# Reshaping a nanobody against a DUF3006 protein

A methionine sits on a helix of our target, a DUF3006 domain-containing protein from Halolactibacillus, with an isoleucine one turn before it and a leucine one turn after. The starting binder, a 116-residue nanobody, covers this hydrophobic stripe and reaches across to neighbouring strands.

Target sequence: MKTVAVIDRFSDQDTAVILVESVQKEFVVKQAELPQEAKPNDYLDVEIIGQTLRIIGINHEETSSRKTSIQDKMAKLRAKNSGVSRRRR

Starting nanobody: EVKLVESGGGLVQPGGSLRLSCAASGSISFLFAIGWYRQTPGKQRDLVADIVNGVGINYGDSVKGRFTISRDNTKNTVYLQMNSLKPEDTAVYYCYGLTFLGREYWGQGTQVTVSS

Here is the predicted structure of the unmutated complex.
Amino acid sequence: MKTVAVIDRFSDQDTAVILVESVQKEFVVKQAELPQEAKPNDYLDVEIIGQTLRIIGINHEETSSRKTSIQDKMAKLRAKNSGVSRRRR
Amino acid sequence: EVKLVESGGGLVQPGGSLRLSCAASGSISFLFAIGWYRQTPGKQRDLVADIVNGVGINYGDSVKGRFTISRDNTKNTVYLQMNSLKPEDTAVYYCYGLTFLGREYWGQGTQVTVSS
Repeated sequence: MKTVAVIDRFSDQDTAVILVESVQKEFVVKQAELPQEAKPNDYLDVEIIGQTLRIIGINHEETSSRKTSIQDKMAKLRAKNSGVSRRRR
Repeated sequence: EVKLVESGGGLVQPGGSLRLSCAASGSISFLFAIGWYRQTPGKQRDLVADIVNGVGINYGDSVKGRFTISRDNTKNTVYLQMNSLKPEDTAVYYCYGLTFLGREYWGQGTQVTVSS
């Protein structure tokens, strides 16, 4: 099954925690299995084969689009609550 | 898919305390943000408190020092401890979740009424 995942964090001993929302599972992989440029909060194309995660690569379009969408949603929620949210532009 | 269910609302006297709970159907570790918003009739929803990945805990100005948000990942539950309640805290309190895929989830809300 091919789906999108996110790098939650790098953890101890050169590992990374990968979250796959579509199956509600986290996977712990070695950082060496990730593309060299990968960093926390990057989105990955992955394939789930049984209980095994195969990393296809960084989804740069999803990474950019998703980070922007999340930032916009948080800003709109926070702007309505601050009373100073009426900033220009 | 995530489902959020609030509980713990009710009627309380000024100066009293309540604890709200928000139970998630999935692991709350998968949420970029989870927390509480409240709404009075005719007004916009206001931030009460949230926990945001990479940022931490945030409170609305009117509740800072009186309310405390916490989470229990083993129970997939987020709590809001409300102390020193005032009549102006009367509202419907909503649990809010935002996933790493940008999906927003709202609970159905629980009524909190602070009245003599």

Numbering runs sequentially along each chain, without an antibody scheme. All structures and shifts in binding here come from computation, and none from measurement. Each design modifies the incumbent, the best design so far, and is compared with it. Every change is to the binder.

## Y96R and G102D

Q: What happens when CDR3 takes on two charges, Y96R and G102D?

A: Predicted binding is greatly reduced. Y96 originally rests against target L77, and the G102 backbone hydrogen-bonds to target K73. The new complex cannot be placed reliably, so its contacts are unknown, though arginine seems a poor partner for leucine.

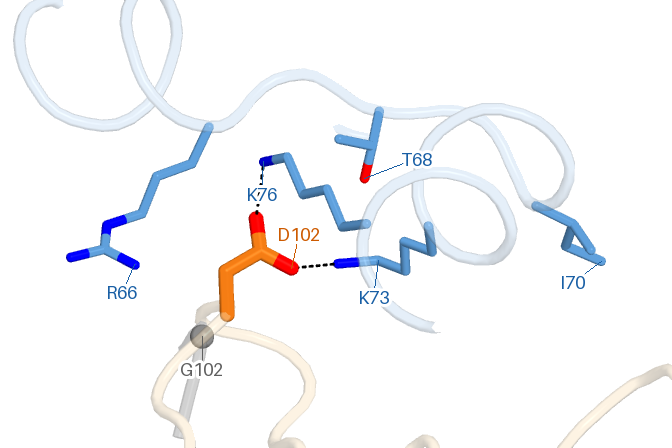
G102D near target R66, I70 and K73, with the old side chain gray, the new one orange and target residues blue. In every panel, a dashed line is a polar contact in that particular model; some don't hold up in repeat predictions, and the text doesn't count them.

## F30W and L98E

Q: How does the starting design respond to F30W in CDR1 and L98E in CDR3?

A: Predicted affinity decreases. F30 lies across target L19, V20, E21, Q24 and K25, while L98 meets target I70 and M74. The new arrangement is uncertain. Either the bulkier ring or a charge against the hydrophobic stripe could be responsible.

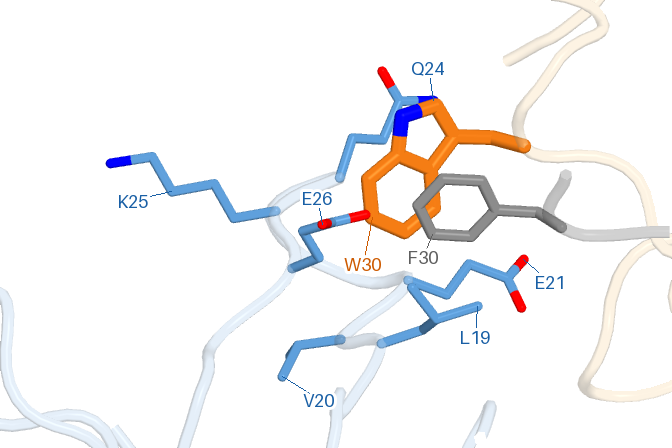
F30W beside target L19, E21 and Q24.

## S29Y and E104H

Q: What comes of S29Y in CDR1 with E104H in CDR3?

A: The design is inferior by the score. S29 only grazes target L19, and E104 lies against target K73. No dependable model emerges, but removing an acid beside that lysine may be costly.

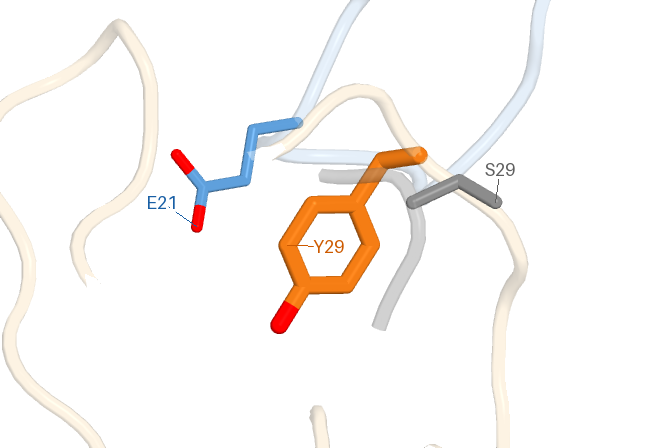
S29Y with target E21.

## N58S and Y96R

Q: What if Y96R is paired with N58S in CDR2?

A: This gives a predicted loss. N58 has little contact with target R78, whereas Y96 covers target L77. The binding geometry is again unresolved. Since both designs carrying R96 fare poorly, suspicion falls on the arginine, though it is never tested alone.

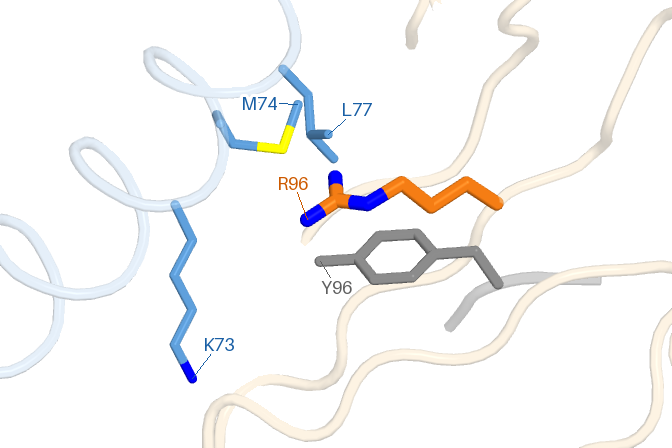
Y96R near target K73, M74 and L77.

## L101F

Q: What does L101F do on its own in CDR3?

A: Predicted affinity increases, and this design becomes the incumbent. Leucine touches target E21 and makes a backbone hydrogen bond to target R66. Phenylalanine keeps both and adds contact with target V4, A5, Y43 and R66, apparently filling a surface that leucine leaves uncovered. Binder N53 also gains a hydrogen bond to target N41.

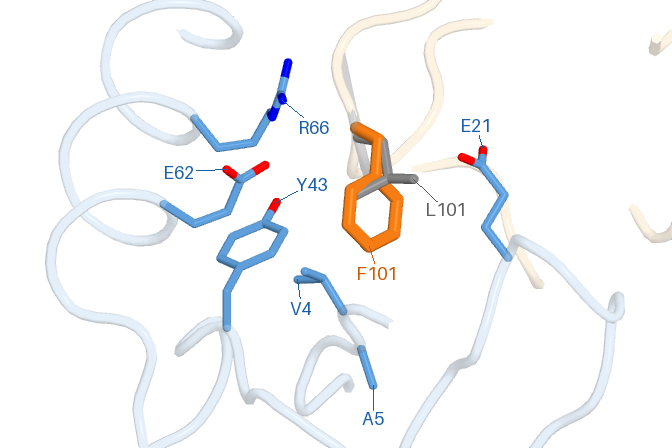
L101F among target V4, A5, E21, Y43 and R66.

## F30L and G102A

Q: With F101 in place, how do F30L and G102A fare?

A: They bring a predicted gain, and both are carried forward. L30 keeps target L19 and Q24 but gives up V20, E21 and K25. A102 preserves the backbone bond to target K73. The contacts do not explain the gain; alanine may stiffen the loop, but neither change is isolated.

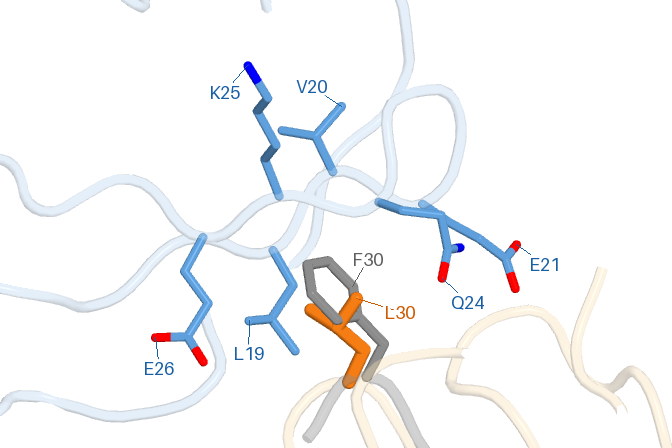
F30L beside target L19, Q24 and K25.

## S29R

Q: What is the effect of S29R alone?

A: Predicted binding is essentially unchanged, so the incumbent stays. S29 now hydrogen-bonds to target E26. Arginine loses that bond and approaches the like charge of target R9, with little apparent cost.

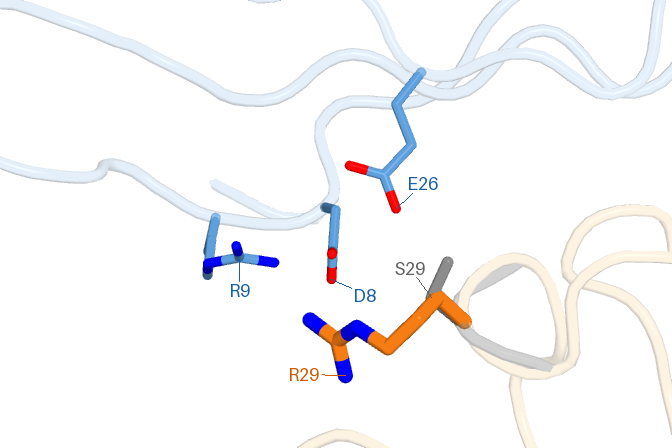
S29R near target D8, R9 and E26.

## S29R and T99H

Q: And if S29R comes with T99H in CDR3?

A: The predicted loss is large. R29 trades serine's bond to target E26 for a glancing contact with L19. H99 loses threonine's hydrogen bond to target E21 and only brushes Q24 and I70, while binder N53 lets go of target N41. Because S29R alone is neutral, histidine is the likelier cause.

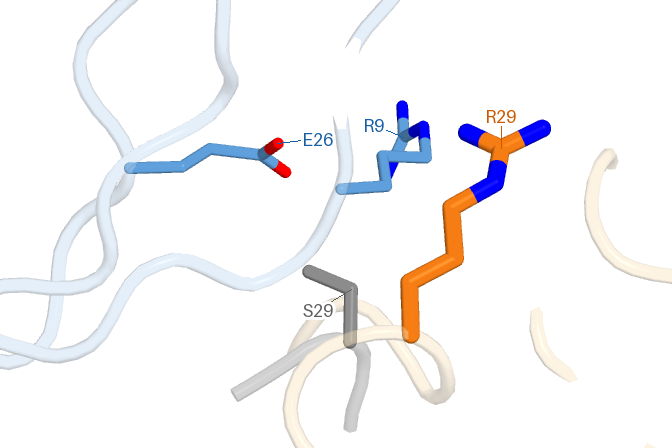
S29R with target R9 and E26.

## L30I and F32Y

Q: What follows from two conservative CDR1 changes, L30I and F32Y?

A: The design is superior by the score and becomes the incumbent. I30 keeps target Q24 but leaves L19, and Y32 meets target I70 as phenylalanine does. Binder F101 now reaches target L19 and V20, suggesting that the loops share this surface differently. The gain comes despite lost hydrogen bonds from binder N53 to target N41 and binder T99 to target E21.

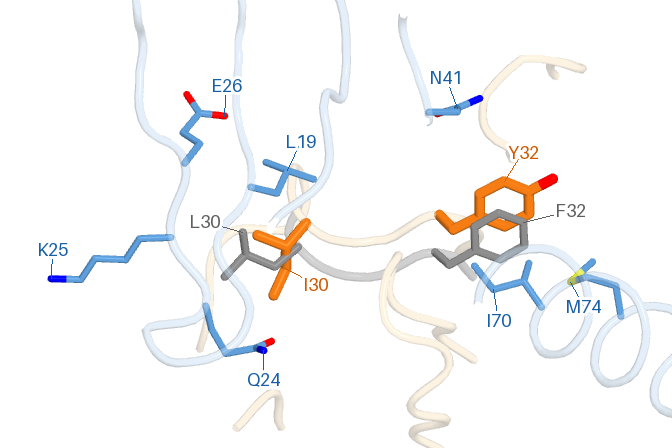
L30I and F32Y with target L19, Q24 and I70.

## I30L

Q: What does I30L do while Y32 is retained?

A: Predicted binding is reduced. Leucine adds target L19 to its Q24 contact, and binder T99 bonds to target E21 again. However, binder Q44, L98 and F101 lose target K80, K73 and V6, respectively. This single change shows that isoleucine is preferred here, perhaps because its branching lets the rest of the interface settle better.

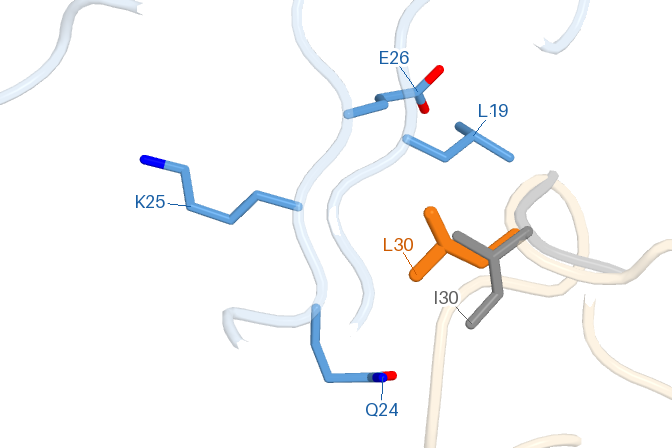
I30L beside target L19 and Q24.

## S29R and I30L

Q: How does I30L behave alongside S29R?

A: Predicted affinity decreases. R29 turns serine's hydrogen bond with target E26 into a salt bridge, and L30 touches target L19 and Q24. Binder F101 loses target L19 and V20, and binder Q44 loses target K80. The salt bridge evidently does not offset the leucine.

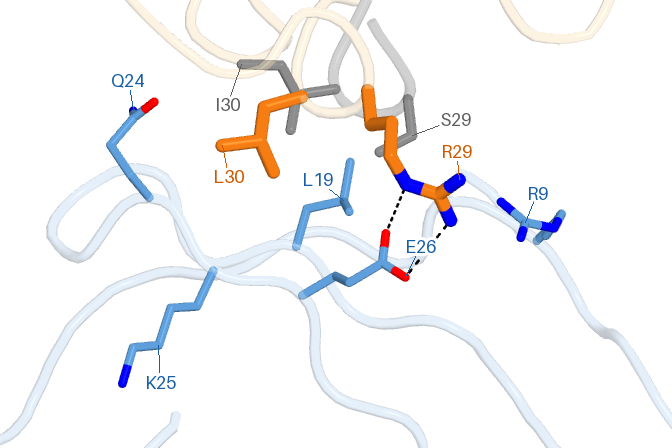
I30L and S29R near target L19, Q24 and E26.

## N53K and Y96G

Q: What results from N53K in CDR2 with Y96G?

A: This design is far inferior by the score. N53 only skims target D8 and N41; lysine forms a salt bridge with D8 but also nears positive R9. G96 has no side chain to cover target L77, and binder L98 loses target I70. Uncovering the hydrophobic stripe plausibly outweighs the new charge pair.

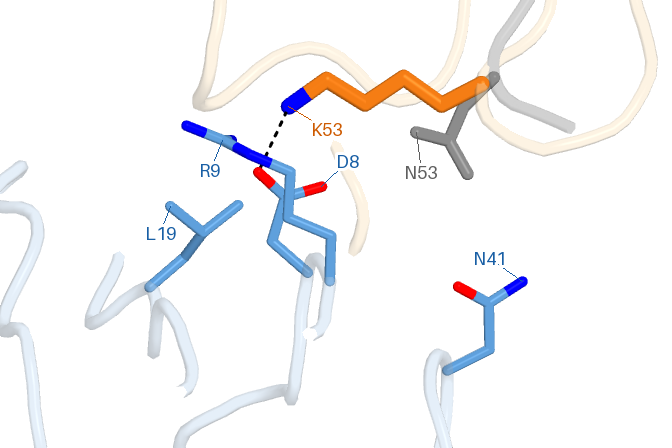
N53K near target D8, R9 and N41.

## S29R and Y32F

Q: Where do S29R and Y32F leave the design?

A: Predicted binding is about level, and the incumbent stays. R29 drops the bond to target E26 and only lightly touches D8, L19 and E26. F32 still meets target I70. The tyrosine hydroxyl therefore seems dispensable, which points to isoleucine as the main source of the gain from L30I and F32Y.

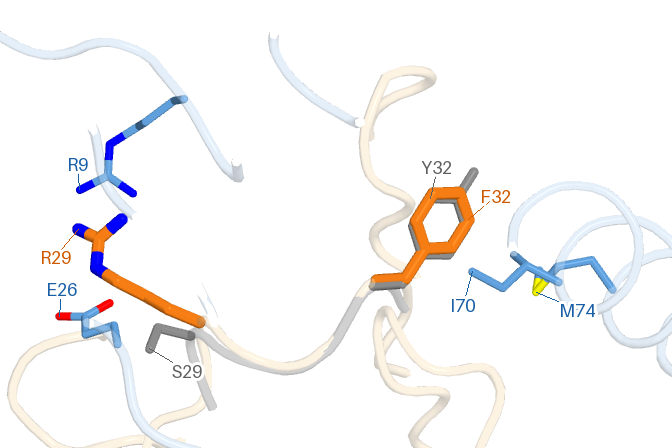
S29R and Y32F with target E26, I70 and M74.

## S29R and L31F

Q: What about S29R with its CDR1 neighbour L31F?

A: There is no clear predicted gain or loss, so neither is kept. R29 gives up target E26 and sits near R9. Neither leucine nor phenylalanine at binder position 31 engages the target consistently, which probably explains why the ring adds nothing.

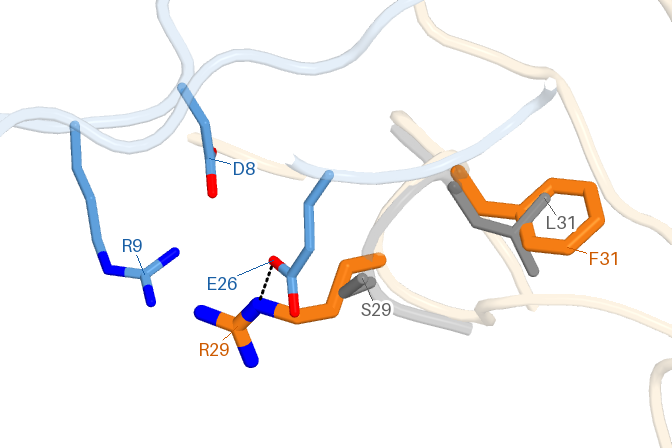
S29R and L31F near target D8, R9 and E26.

## Y96F and F100Y

Q: What happens when Y96F removes one hydroxyl and F100Y adds another?

A: The design is inferior by the score. F96 still covers target L77. Y100 keeps phenylalanine's contacts with target V6 and L19 and its backbone bond to Y43, and adds a hydrogen bond to D8. Binder Q44 loses target K80, but the contacts offer no clear explanation, and either change could be responsible.

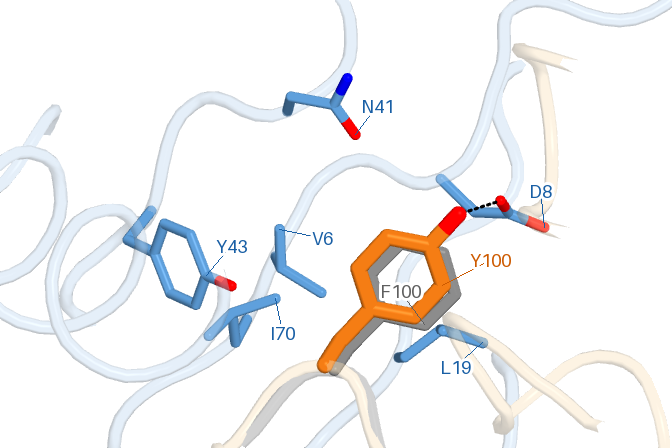
F100Y among target V6, D8, L19 and Y43.

## S29E and Y96H

Q: How do S29E and Y96H compare with the incumbent?

A: Predicted affinity holds roughly steady, and the incumbent remains. E29 loses serine's bond to target E26, keeping only faint contact with it and L19. H96 lies against target L77 as tyrosine does, so a smaller polar ring appears able to serve there.

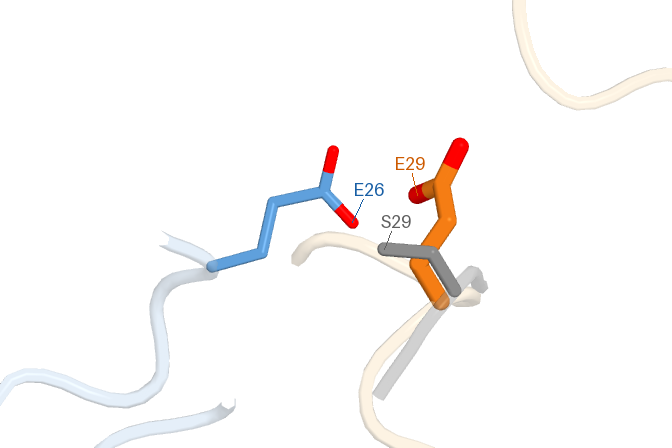
S29E with target E26.

## Y96F and T99W

Q: What does Y96F do in company with T99W?

A: Predicted affinity decreases sharply. F96 moves from target L77 to M74. Where T99 just grazes target I70, tryptophan presses against E21 and Q24, while binder I30 loses target Q24 and binder F101 loses target V20. Together with the T99H design, this suggests that a bulky ring at 99 disturbs its neighbours.

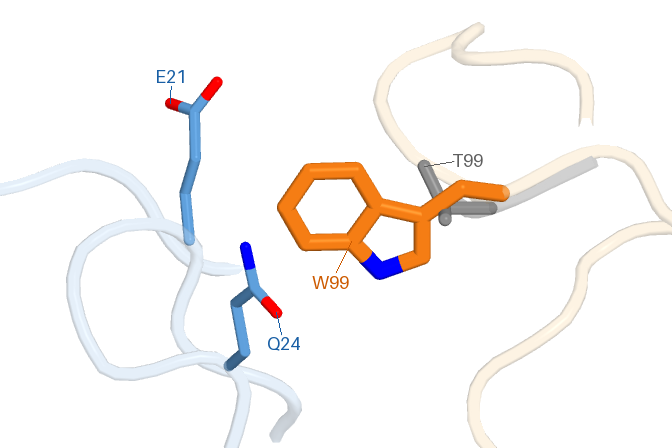
T99W beside target E21 and Q24.

## I30R and L98F

Q: What is the outcome of I30R with L98F?

A: Predicted binding is much reduced. R30 leaves target Q24 for L19 and a salt bridge with D8, close to positive R9. F98 keeps target I70, K73 and M74 and adds L77. The binder shifts, however, and its F101 loses target V4 and L19. Either larger side chain may be pushing it out of register.

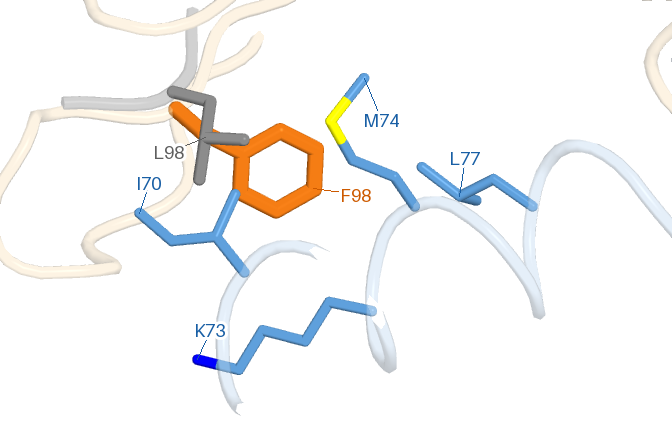
L98F against target I70, K73, M74 and L77.

## F100P and E104H

Q: How does CDR3 respond to F100P and E104H?

A: They produce a large predicted loss. P100 keeps target V6 and the backbone bond to Y43 but loses L19. H104 scarcely reaches target K73, which glutamate lies against, and the binder changes position. The missing ring, proline's rigidity and the missing acid could all contribute.

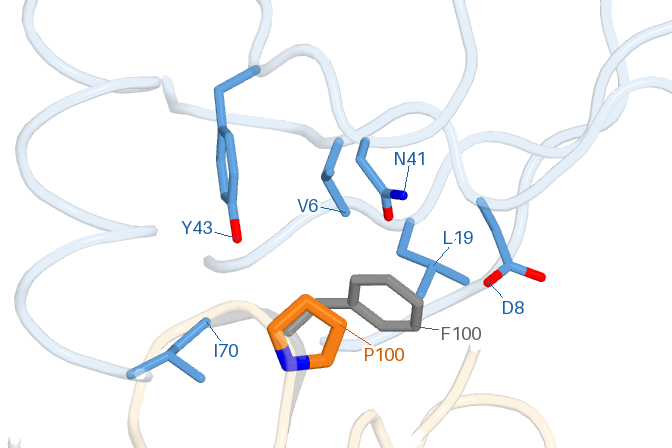
F100P near target V6, L19 and Y43.

## What this target wants

The best design is the incumbent established by L30I and F32Y. It differs from the start by F30I, F32Y, L101F and G102A, is far superior by the score, and has a confidently modelled interface.

Final nanobody: EVKLVESGGGLVQPGGSLRLSCAASGSISILYAIGWYRQTPGKQRDLVADIVNGVGINYGDSVKGRFTISRDNTKNTVYLQMNSLKPEDTAVYYCYGLTFFAREYWGQGTQVTVSS

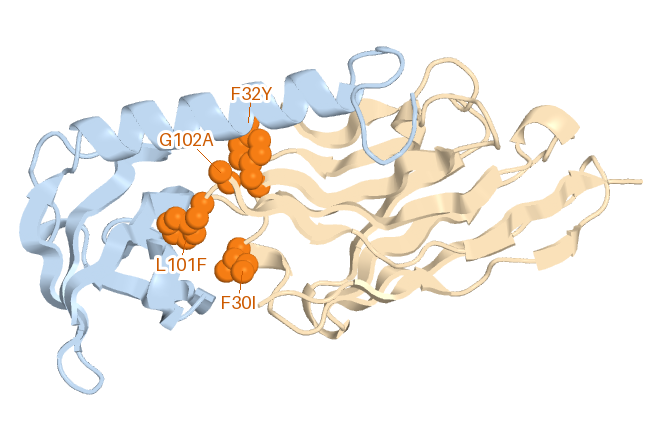
The final complex, with the target pale blue, the binder pale orange and the side chains that differ from the start as orange spheres.

On the target's strands, the predictions favor two CDR3 phenylalanines. F100 covers target V6 and L19, while F101 spreads from target V4 to Y43 and R66. Beside them, isoleucine at binder position 30 suits target Q24 better than leucine. Backbone bonds from binder residues 100, 101 and 102 to target Y43, R66 and K73 secure the loop.

Along the helix, they favor continuous hydrophobic cover: either tyrosine or phenylalanine at binder position 32 for target I70, binder A33 and L98 for target M74, and a ring at binder position 96, joined by Y37 and W106, for target L77. Binder acids flank this stripe, with E104 against target K73 and D50 and D46 forming salt bridges to target R78 and K80. Of these acids, only E104 is ever varied.

Binder position 29 tolerates charge, and 31 a ring, without predicted benefit. The predictions argue against arginine or glycine at 96, glutamate or phenylalanine at 98, bulky rings at 99, proline at 100 and histidine at 104, although each is seen only alongside another change. Overall, they favor a close hydrophobic fit over extra salt bridges at the rim.